# Reading an antibody interface with an XkdX family protein

The starting design was an antibody Fv that sat against a largely helical surface of an XkdX family protein from Bacillota, with VH supplying most of the contacts. Every structure and binding outcome here was computed, with no laboratory measurement behind it.

Target sequence: MPYEKITLDMLTTESVSVKTQQYIDVSGTEYPIGEPHRKAYTNSLSGREQVTDELPATQQSAIFAIWGSTPTVEESEQEA

Starting design: VH: QVQLVQSGAEVKKPGASVKVSCKASGYTFTIGPMHWVRQAPGQGLEWMGRIYPLSNSTKYAPRLQDRVTMTRDTSTSTVYMELSSLRSEDTAVYYCARYVLIGGGLEFYWGQGTTVTVSS VL: DVVMTQSPLSLPVTLGQPASISCKSSQSLQPYSPALNLNWFQQRPGQSPRRLIYEASNRDSGVPDRFSGSGSGTDFTLKISRVEAEDVGVYYCMQELGGRWTFGQGTRLEIK

Structure prediction before any mutation:
């Protein structure tokens, strides 16, 4: 039965890279299934919204413990 | 100690508007969104939308988006939900609710509810 | 839009007996990640709702261990191993997807 692991890579006060990889356990040995999915989030207004909208509570807690209460990255252009 | 304290009960006529407040205390107001949920008498919970206090960004339920407006005042840590063009079907208890980061966990809180009665 | 369907809608239970509530979503809550965003809430008569379970299977703080959640994909279950008088109320599943919340219809648990 497949399950997912979510990894927070390179979590800084400015960003995080979030990896999602499916696995299966075969006779006590864990094997990855398919390609991992990876998305970067920045500590900007929009990035903080994306974290709250897209990630589970456990990962949100870890990210915001480092990012704190305010953005550290200026918003890149939201509208052209 | 985290609290979400809502404004008092309201009685309105059809066609009027109502504005309900939710004042937050005991946590960092700007981390995460505030949601609004309503419950008509004897009915289930209906999500109305959410506001992200830091950016003022909003998302609304499609059924209500033409009539609902959410705003906030960061200086008073207060979120507002305004529902216009009221109908008798809008009679409900209105709740604010949100996640709050405390220690190493993301806890969930509800306001006490605000009864809004719409009667002709 | 995601539709969350609960069954049963009414659940009379004898004190001390187990109870089980089903919640099904109209689409998988794990198509690509992110993770399980399935929550269970209890609403006692005359009170605001209270979260019991988050991420399908984790008990919230202060929730008795007789409550348990399970499931994945589209099918989720809340179980109460031994119903107590204090468990009377309405139970809701709720999913979060894209920052939006969708509730099930609720299951009214009563002592018979």
């Amino acid at each position: 039965m497949p399950y997912e692991k979510i990894t927070l890579d390179m979590l800084t006060t400015e960003s995080v890279s979030v990896k999602t990889q499916q696995y299966i356990d075969v006779s006590g040995t864990e094997y990855p299934i398919g390609e991992p999915h990876r998305k970067a989030y920045t500590n900007s207004l929009s990035g903080r919204e994306q974290v709250t909208d897209e990630l589970p509570a456990t990962q949100q807690s870890a990210i915001f413990a480092i990012w704190g209460s305010t953005p550290t990255v200026e918003e890149s252009e939201q509208e052209a | 100690q985290v609290q979400l304290v809502q404004s008092g009960a309201e009685v309105k006529k059809p066609g009027a508007s109502v504005k309900v407040s939710c004042k937050a205390s005991g946590y960092t107001f700007t981390i995460g969104p505030m949601h609004w949920v309503r419950q008509a008498p004897g009915q289930g919970l209906e999500w109305m939308g959410r506001i992200y206090p830091l950016s003022n960004s909003t998302k609304y339920a499609p059924r209500l988006q033409d009539r609902v407006t959410m705003t906030r005042d960061t200086s008073t840590s207060t979120v507002y939900m305004e529902l216009s063009s009221l109908r008798s079907e809008d009679t409900a208890v209105y709740y604010c609710a949100r996640y709050v980061l405390i220690g190493g966990g993301l806890e969930f809180y509800w306001g006490q509810g605000t009864t809004v009665t719409v009667s002709s | 839009d995601v539709v969350m369907t609960q069954s049963p809608l009414s659940l009379p239970v004898t004190l001390g007996q187990p109870a089980s509530i089903s919640c099904k979503s109209s689409q998988s809550l794990q198509p690509y990640s992110p993770a399980l965003n399935l929550n269970w809430f209890q609403q006692r008569p005359g009170q605001s709702p209270r979260r019991l379970i988050y991420e399908a299977s984790n008990r919230d703080s202060g929730v008795p261990d007789r409550f348990s959640g399970s499931g994945s994909g589209t099918d989720f279950t809340l179980k109460i191993s031994r119903v107590e008088a204090e468990d009377v109320g309405v139970y809701y599943c709720m999913q979060e997807l894209g920052g939006r919340w969708t509730f099930g219809q609720g299951t009214r648990l009563e002592i018979k």

Numbering runs sequentially along each chain rather than by an antibody scheme. Binder residues are marked VH or VL, and unmarked residues belong to the target.

CDR-H2 faced an acidic patch, where VH Arg50 and VH Lys59 formed salt bridges with Asp53, and VH Ser55 and VH Ser57 hydrogen-bonded to Glu49. CDR-H1 lay against Thr52, Phe64 and Ser69, while CDR-H3 followed the helix from Ala57 to Phe64. VL reached Glu4, Asp53 and the stretch from Pro56 to Thr58. Each variant was made from, and compared with, the best design so far, called the baseline.

## The Phe64 surface and CDR-L1

The first variant combined VH I31H and VH L101F. VH Ile31 had rested against Phe64 and Ser69, and VH Leu101 against Ser61 and Phe64. Versus the baseline, the pair was predicted to bind far worse and was dropped. The complex could not be modelled reliably. A more polar histidine and a bulkier phenylalanine may have disturbed the fit around Phe64, but neither can be blamed individually.

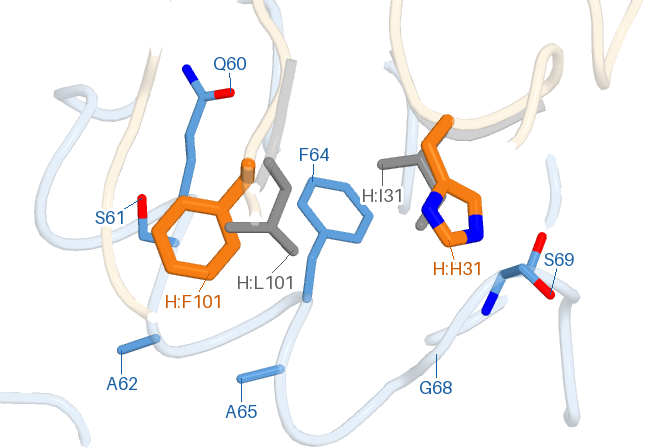
VH I31H and VH L101F overlaid on the earlier pose near Ser61, Phe64 and Ser69, with old side chains gray, new ones orange and target residues blue. These views use one predicted model apiece and draw its polar contacts as dashes; the description keeps to bonds found in a majority of the models.

VL P34A replaced a CDR-L1 proline that had no consistent contact with the target. After this substitution, the binder was predicted to hold on more tightly, and the variant became the baseline. VL Ala34 only grazed Glu4, so direct contact explains little. Removing proline's backbone constraint may have let the loop settle differently.

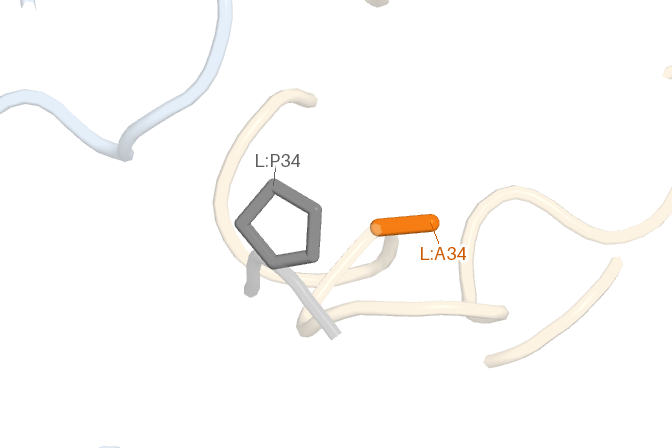
VL P34A, with the old binder overlaid on the new pose and no target residue near enough to draw.

## The surface from Glu49 to Thr58

VH R50Q and VL E55N came together. In this baseline, VH Arg50 formed salt bridges with both Glu49 and Asp53, while VL Glu55 hydrogen-bonded to the backbone of Ala57 and Thr58 and to the Thr58 side chain. The variant was computed to bind the target far worse and was discarded. No dependable binding geometry emerged. Neutral amides cannot form salt bridges, and asparagine has less reach than glutamate, so either substitution could have contributed.

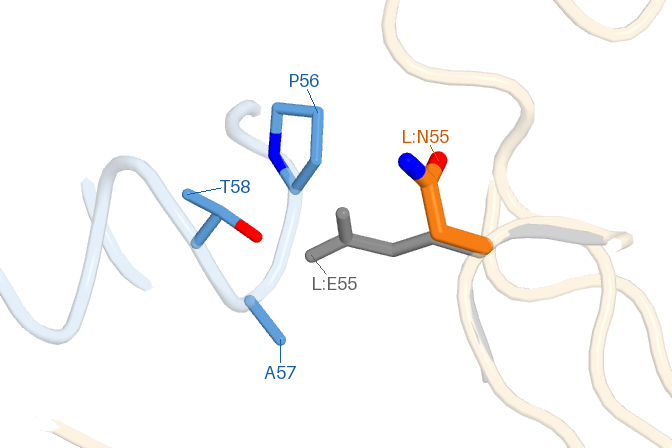
VL E55N overlaid on the earlier pose beside Pro56, Ala57 and Thr58.

VH Y52F removed the hydroxyl from a ring lying against Arg48 and Glu49. Applied to the baseline, it favored predicted binding and was carried forward. VH Phe52 lay against Glu49 and Thr52, and VH Ile31 picked up a contact with Gly68. The plain ring probably suited the threonine methyl and the carbon stem of the glutamate, with no hydroxyl to accommodate.

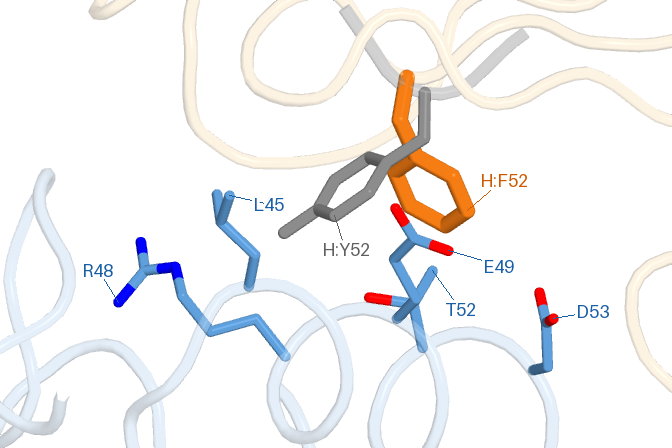
VH Y52F among Leu45, Arg48, Glu49, Thr52 and Asp53.

## The periphery and the target's strands

The next variant paired VH F108D with VL P31Q. VH Phe108 had made no lasting target contact, and VL Pro31 had only brushed Glu4 and Thr20. The prediction was an improvement on the baseline, and both were kept. Neither new residue engaged the target steadily. Meanwhile, VH Thr30 lost its hydrogen bond to the Ser69 backbone, VH Ile31 left Gly68, and VH Leu106 left Ser61. These contacts do not explain the gain, which cannot be assigned to either substitution.

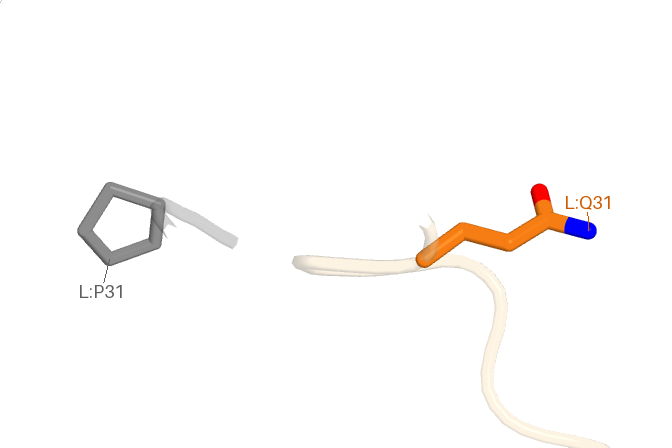
VL P31Q, with the old binder overlaid on the new pose and no target residue within drawing range.

VL Y32L replaced a tyrosine that leaned on Gln22. The variant showed essentially unchanged predicted binding, so the baseline stayed. VL Leu32 hydrogen-bonded to Glu4 through its own backbone. The ring's contact with Gln22 therefore seemed replaceable.

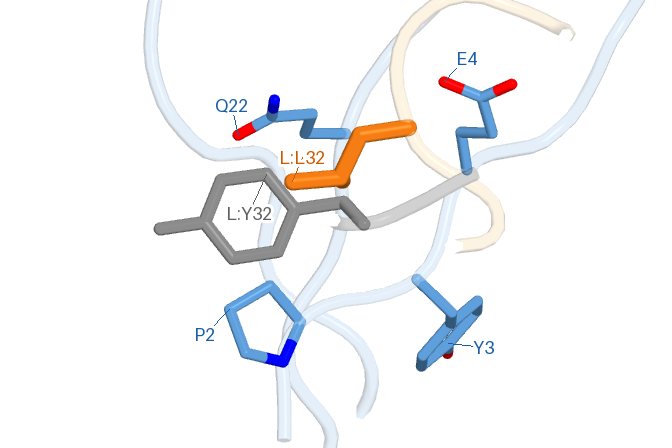
VL Y32L near Pro2, Tyr3, Glu4 and Gln22.

## Along the helices and the Ser69 loop

VL E55I exchanged the glutamate that hydrogen-bonded to Ala57 and Thr58 for a branched hydrocarbon. Versus the baseline, it was expected to bind worse and was not kept. VL Ile55 touched Thr58 but made none of those bonds. Elsewhere, VH Thr28 met Ser69 and VL Tyr32 left Gln22. Backbone NH groups at the start of a helix lack partners within it, which probably made a carboxylate valuable here.

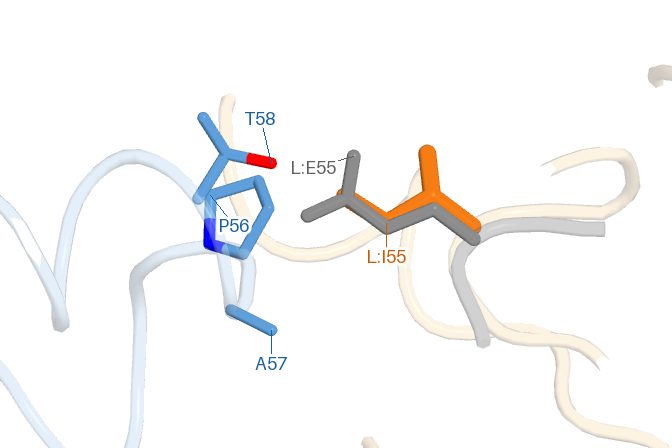
VL E55I beside Pro56, Ala57 and Thr58.

VH F52E was combined with VL L36M. VH Phe52 had covered Glu49 and Thr52, and VL Leu36 had rested on Pro56. After these substitutions, the modelled binder held on far more loosely, and the baseline stood. VH Glu52 still touched Glu49 but placed its negative charge near Asp53. VL Met36 retained Pro56 and also reached Ile6. Charge repulsion was a plausible cause, although this pair alone could not separate the two effects.

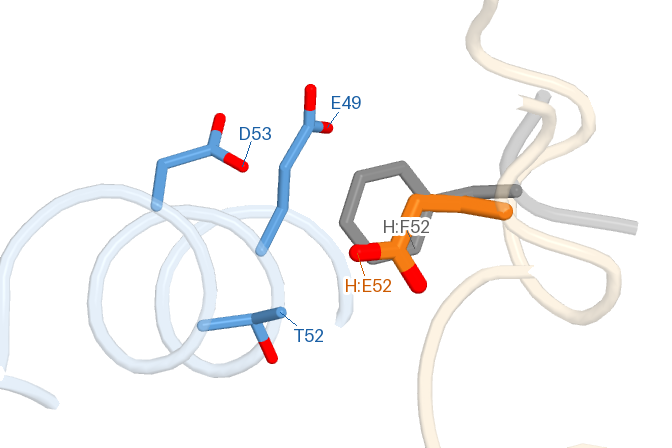
VH F52E, from the variant also carrying VL L36M, beside Glu49, Thr52 and Asp53.

VH F29T shrank a CDR-H1 residue that had only skimmed Arg48, Gly68 and Ser69. The variant was predicted to bind the target worse and was set aside. VH Thr29 kept just a faint contact with Ser69, and VL Tyr32 lost Gln22. Such light contacts hardly explain the result. A phenylalanine here often supports the fold of CDR-H1, so the cost may have been in loop shape.

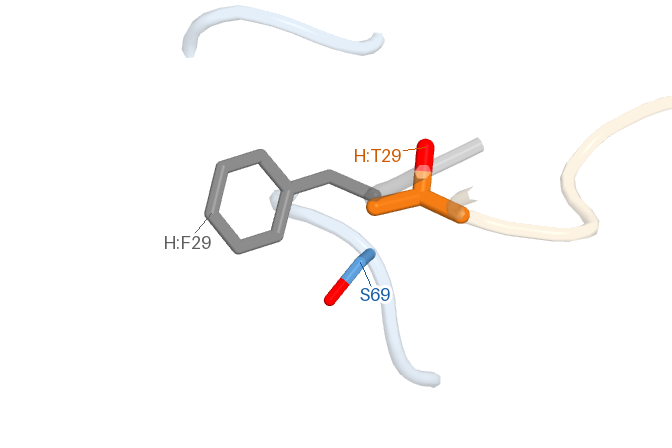
VH F29T near Ser69, with the old binder overlaid on the new pose.

VH S57Y put a large ring where a serine had hydrogen-bonded to Glu49. Applied to the baseline, it disfavored computed binding, and the serine stayed. VH Tyr57 lay against Glu49 without the hydrogen bond, while VH Thr28 gained contact with Ser69. Both side chains carry a hydroxyl, but the short serine apparently held it at a more useful distance from the carboxylate.

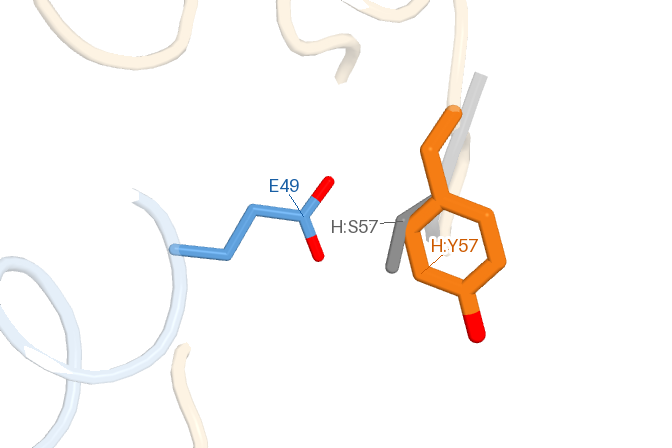
VH S57Y next to Glu49.

VH F52E was then made alone, replacing the ring over Glu49 and Thr52. The prediction was a large regression from the baseline, which was retained. VH Glu52 again touched Glu49, lost Thr52 and sat close to the negative Asp53. This substitution was thus enough for a large predicted loss without VL L36M, probably because it both removed the ring and added an acid to an acidic patch.

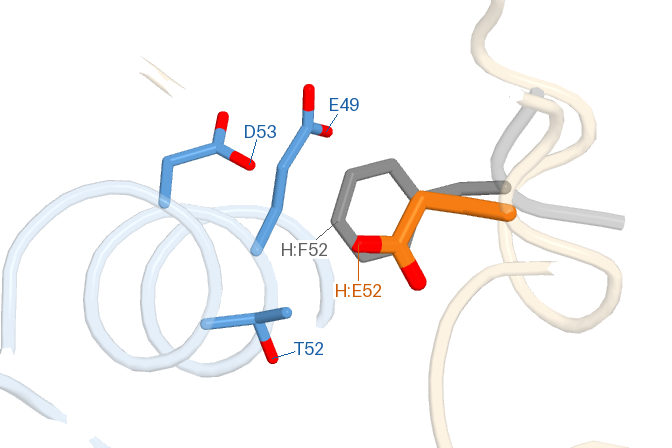
VH F52E alone, with Glu49, Thr52 and Asp53.

## CDR-L1, CDR-L3 and CDR-H1

VL Y32R placed a long, positive side chain where tyrosine had met Gln22. The variant showed about the same predicted binding and was not adopted. VL Arg32 hydrogen-bonded to Thr20 and the Glu54 backbone and lay against Pro56. The new bonds may only have repaid the cost of ordering arginine and stripping away its water. As with leucine, different contacts gave a similar result.

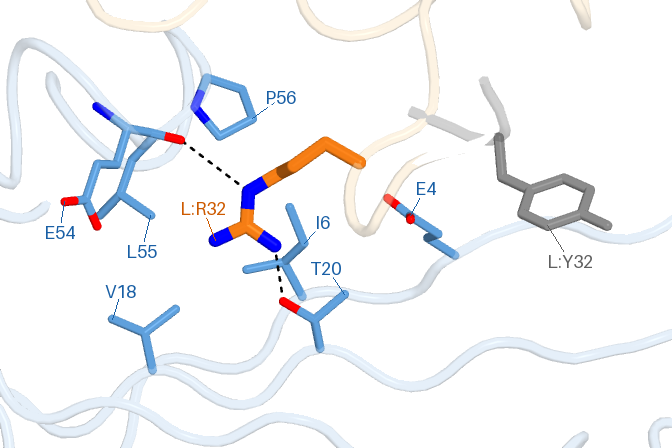
VL Y32R near Thr20, Glu54 and Pro56, with the old binder overlaid on the new pose.

VL G99A added a methyl to a glycine whose backbone hydrogen-bonded to that of Asp53. Versus the baseline, it was predicted to bind about equally well, and glycine was retained. VL Ala99 scarcely reached Asp53, and neighboring VL Gly98 also lost its backbone bond to that residue. VL Tyr32 traded Gln22 for contacts with Ile6 and Leu55 and a hydrogen bond to Thr20, which may have compensated.

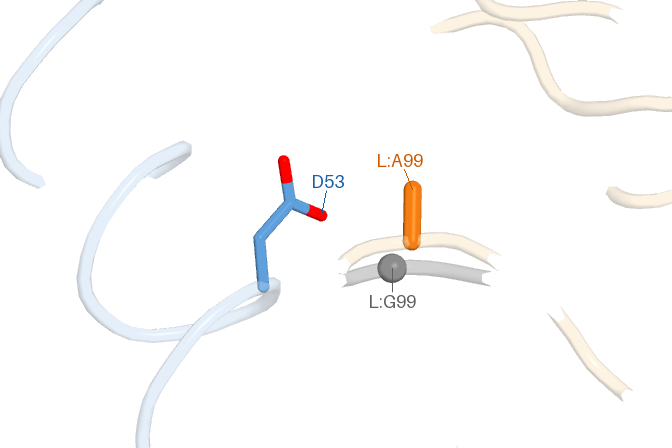
VL G99A beside Asp53.

VH P33G removed a proline ring that sat against Thr52. After this substitution, the binder was expected to hold on about as tightly, leaving the baseline in place. VH Gly33 had no persistent target contact, while VH Thr28 reached Ser69 and VL Tyr32 shifted from Gln22 to Ile6 and Leu55. Either the proline contributed little or these shifts offset its loss.

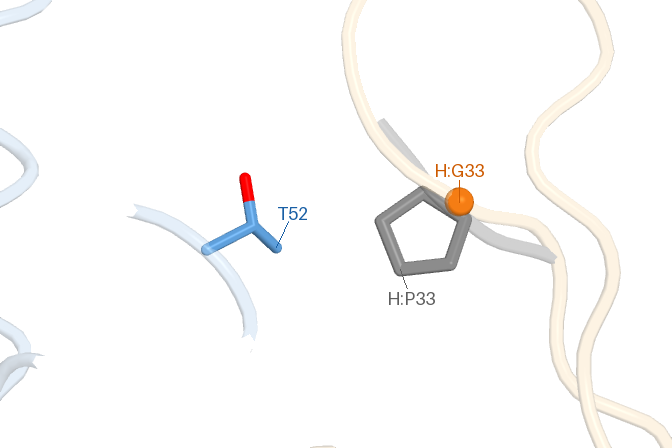
VH P33G beside Thr52.

## CDR-H2 and the acidic patch

VH F52K put a positive side chain in place of the ring against Glu49 and Thr52. The variant was computed to bind the target far worse and was dropped. Its placement was too uncertain to read contacts from. Although lysine complements the nearby acids in charge, it fared poorly just as glutamate had, suggesting that this position depended on a flat, nonpolar surface.

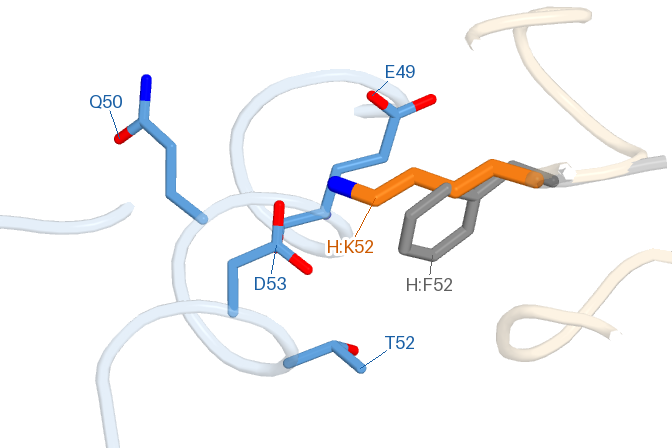
VH F52K overlaid on the earlier pose near Glu49, Gln50, Thr52 and Asp53.

VH R50K and VH S55N altered the arginine salt-bridged to Asp53 and a serine hydrogen-bonded to Glu49. Applied to the baseline, they strongly disfavored predicted binding and were not kept. Yet VH Lys50 preserved the salt bridge, and VH Asn55 preserved the hydrogen bond while also touching Leu45. Elsewhere, VL Gly98 lost its backbone bond to Asp53 and VL Tyr32 left Gln22. The contacts do not explain so large a drop. Exact geometry may have mattered at either position.

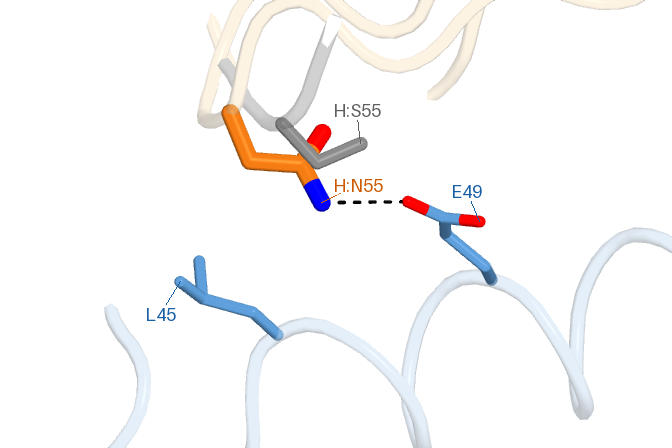
VH S55N with Leu45 and Glu49.

## CDR-L1 between Gln22 and Pro56

VL Y32S and VL L36Y changed the residues resting on Gln22 and Pro56, respectively. The prediction was a regression from the baseline, and neither was carried forward. VL Ser32 only brushed Glu4, and VL Tyr36 found no stable contact. The earlier tolerance at VL position 32 makes the lost Pro56 contact a reasonable suspect, but serine is much smaller than leucine or arginine and was never tested alone.

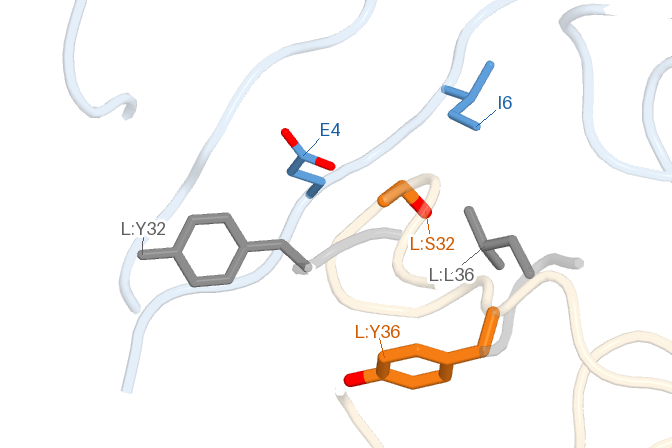
VL Y32S and VL L36Y near Glu4 and Ile6, with the old binder overlaid on the new pose.

## The whole interface

The best design overall carried VH Y52F, VH F108D, VL P31Q and VL P34A. It was predicted to bind far better than the start, and its interface was modelled with confidence.

Final design: VH: QVQLVQSGAEVKKPGASVKVSCKASGYTFTIGPMHWVRQAPGQGLEWMGRIFPLSNSTKYAPRLQDRVTMTRDTSTSTVYMELSSLRSEDTAVYYCARYVLIGGGLEDYWGQGTTVTVSS VL: DVVMTQSPLSLPVTLGQPASISCKSSQSLQQYSAALNLNWFQQRPGQSPRRLIYEASNRDSGVPDRFSGSGSGTDFTLKISRVEAEDVGVYYCMQELGGRWTFGQGTRLEIK

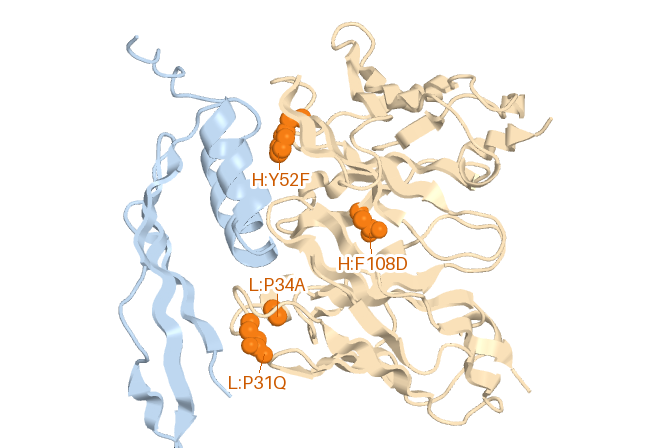
The final complex, with the target pale blue, the binder pale orange and side chains that differ from the start as orange spheres.

The predictions favor a binder that meets Glu49, Thr52 and Asp53 with a specific mix of side chains: phenylalanine at VH 52, small hydrogen-bonding serines at VH 55 and VH 57, and positive charge from VH Arg50 and VH Lys59. Support is most direct for VH Phe52 and VH Ser57, since VH Arg50 and VH Ser55 changed only in pairs and VH Lys59 was never varied. The predictions also favor glutamate at VL 55, accepting hydrogen bonds from Ala57 and Thr58.

Paired substitutions suggest, less firmly, keeping aliphatic side chains at VH 31, VH 101 and VL 36. Alanine was preferred to proline at VL 34, and VH Asp108 with VL Gln31 helped as a pair, all with little direct contact. VL 32, VL 99 and VH 33 tolerated the single substitutions tried. The changes to avoid, on these predictions, are a charge of either sign at VH 52, a bulky ring at VH 57, a hydrophobic replacement for VL Glu55 and a small polar replacement for VH Phe29.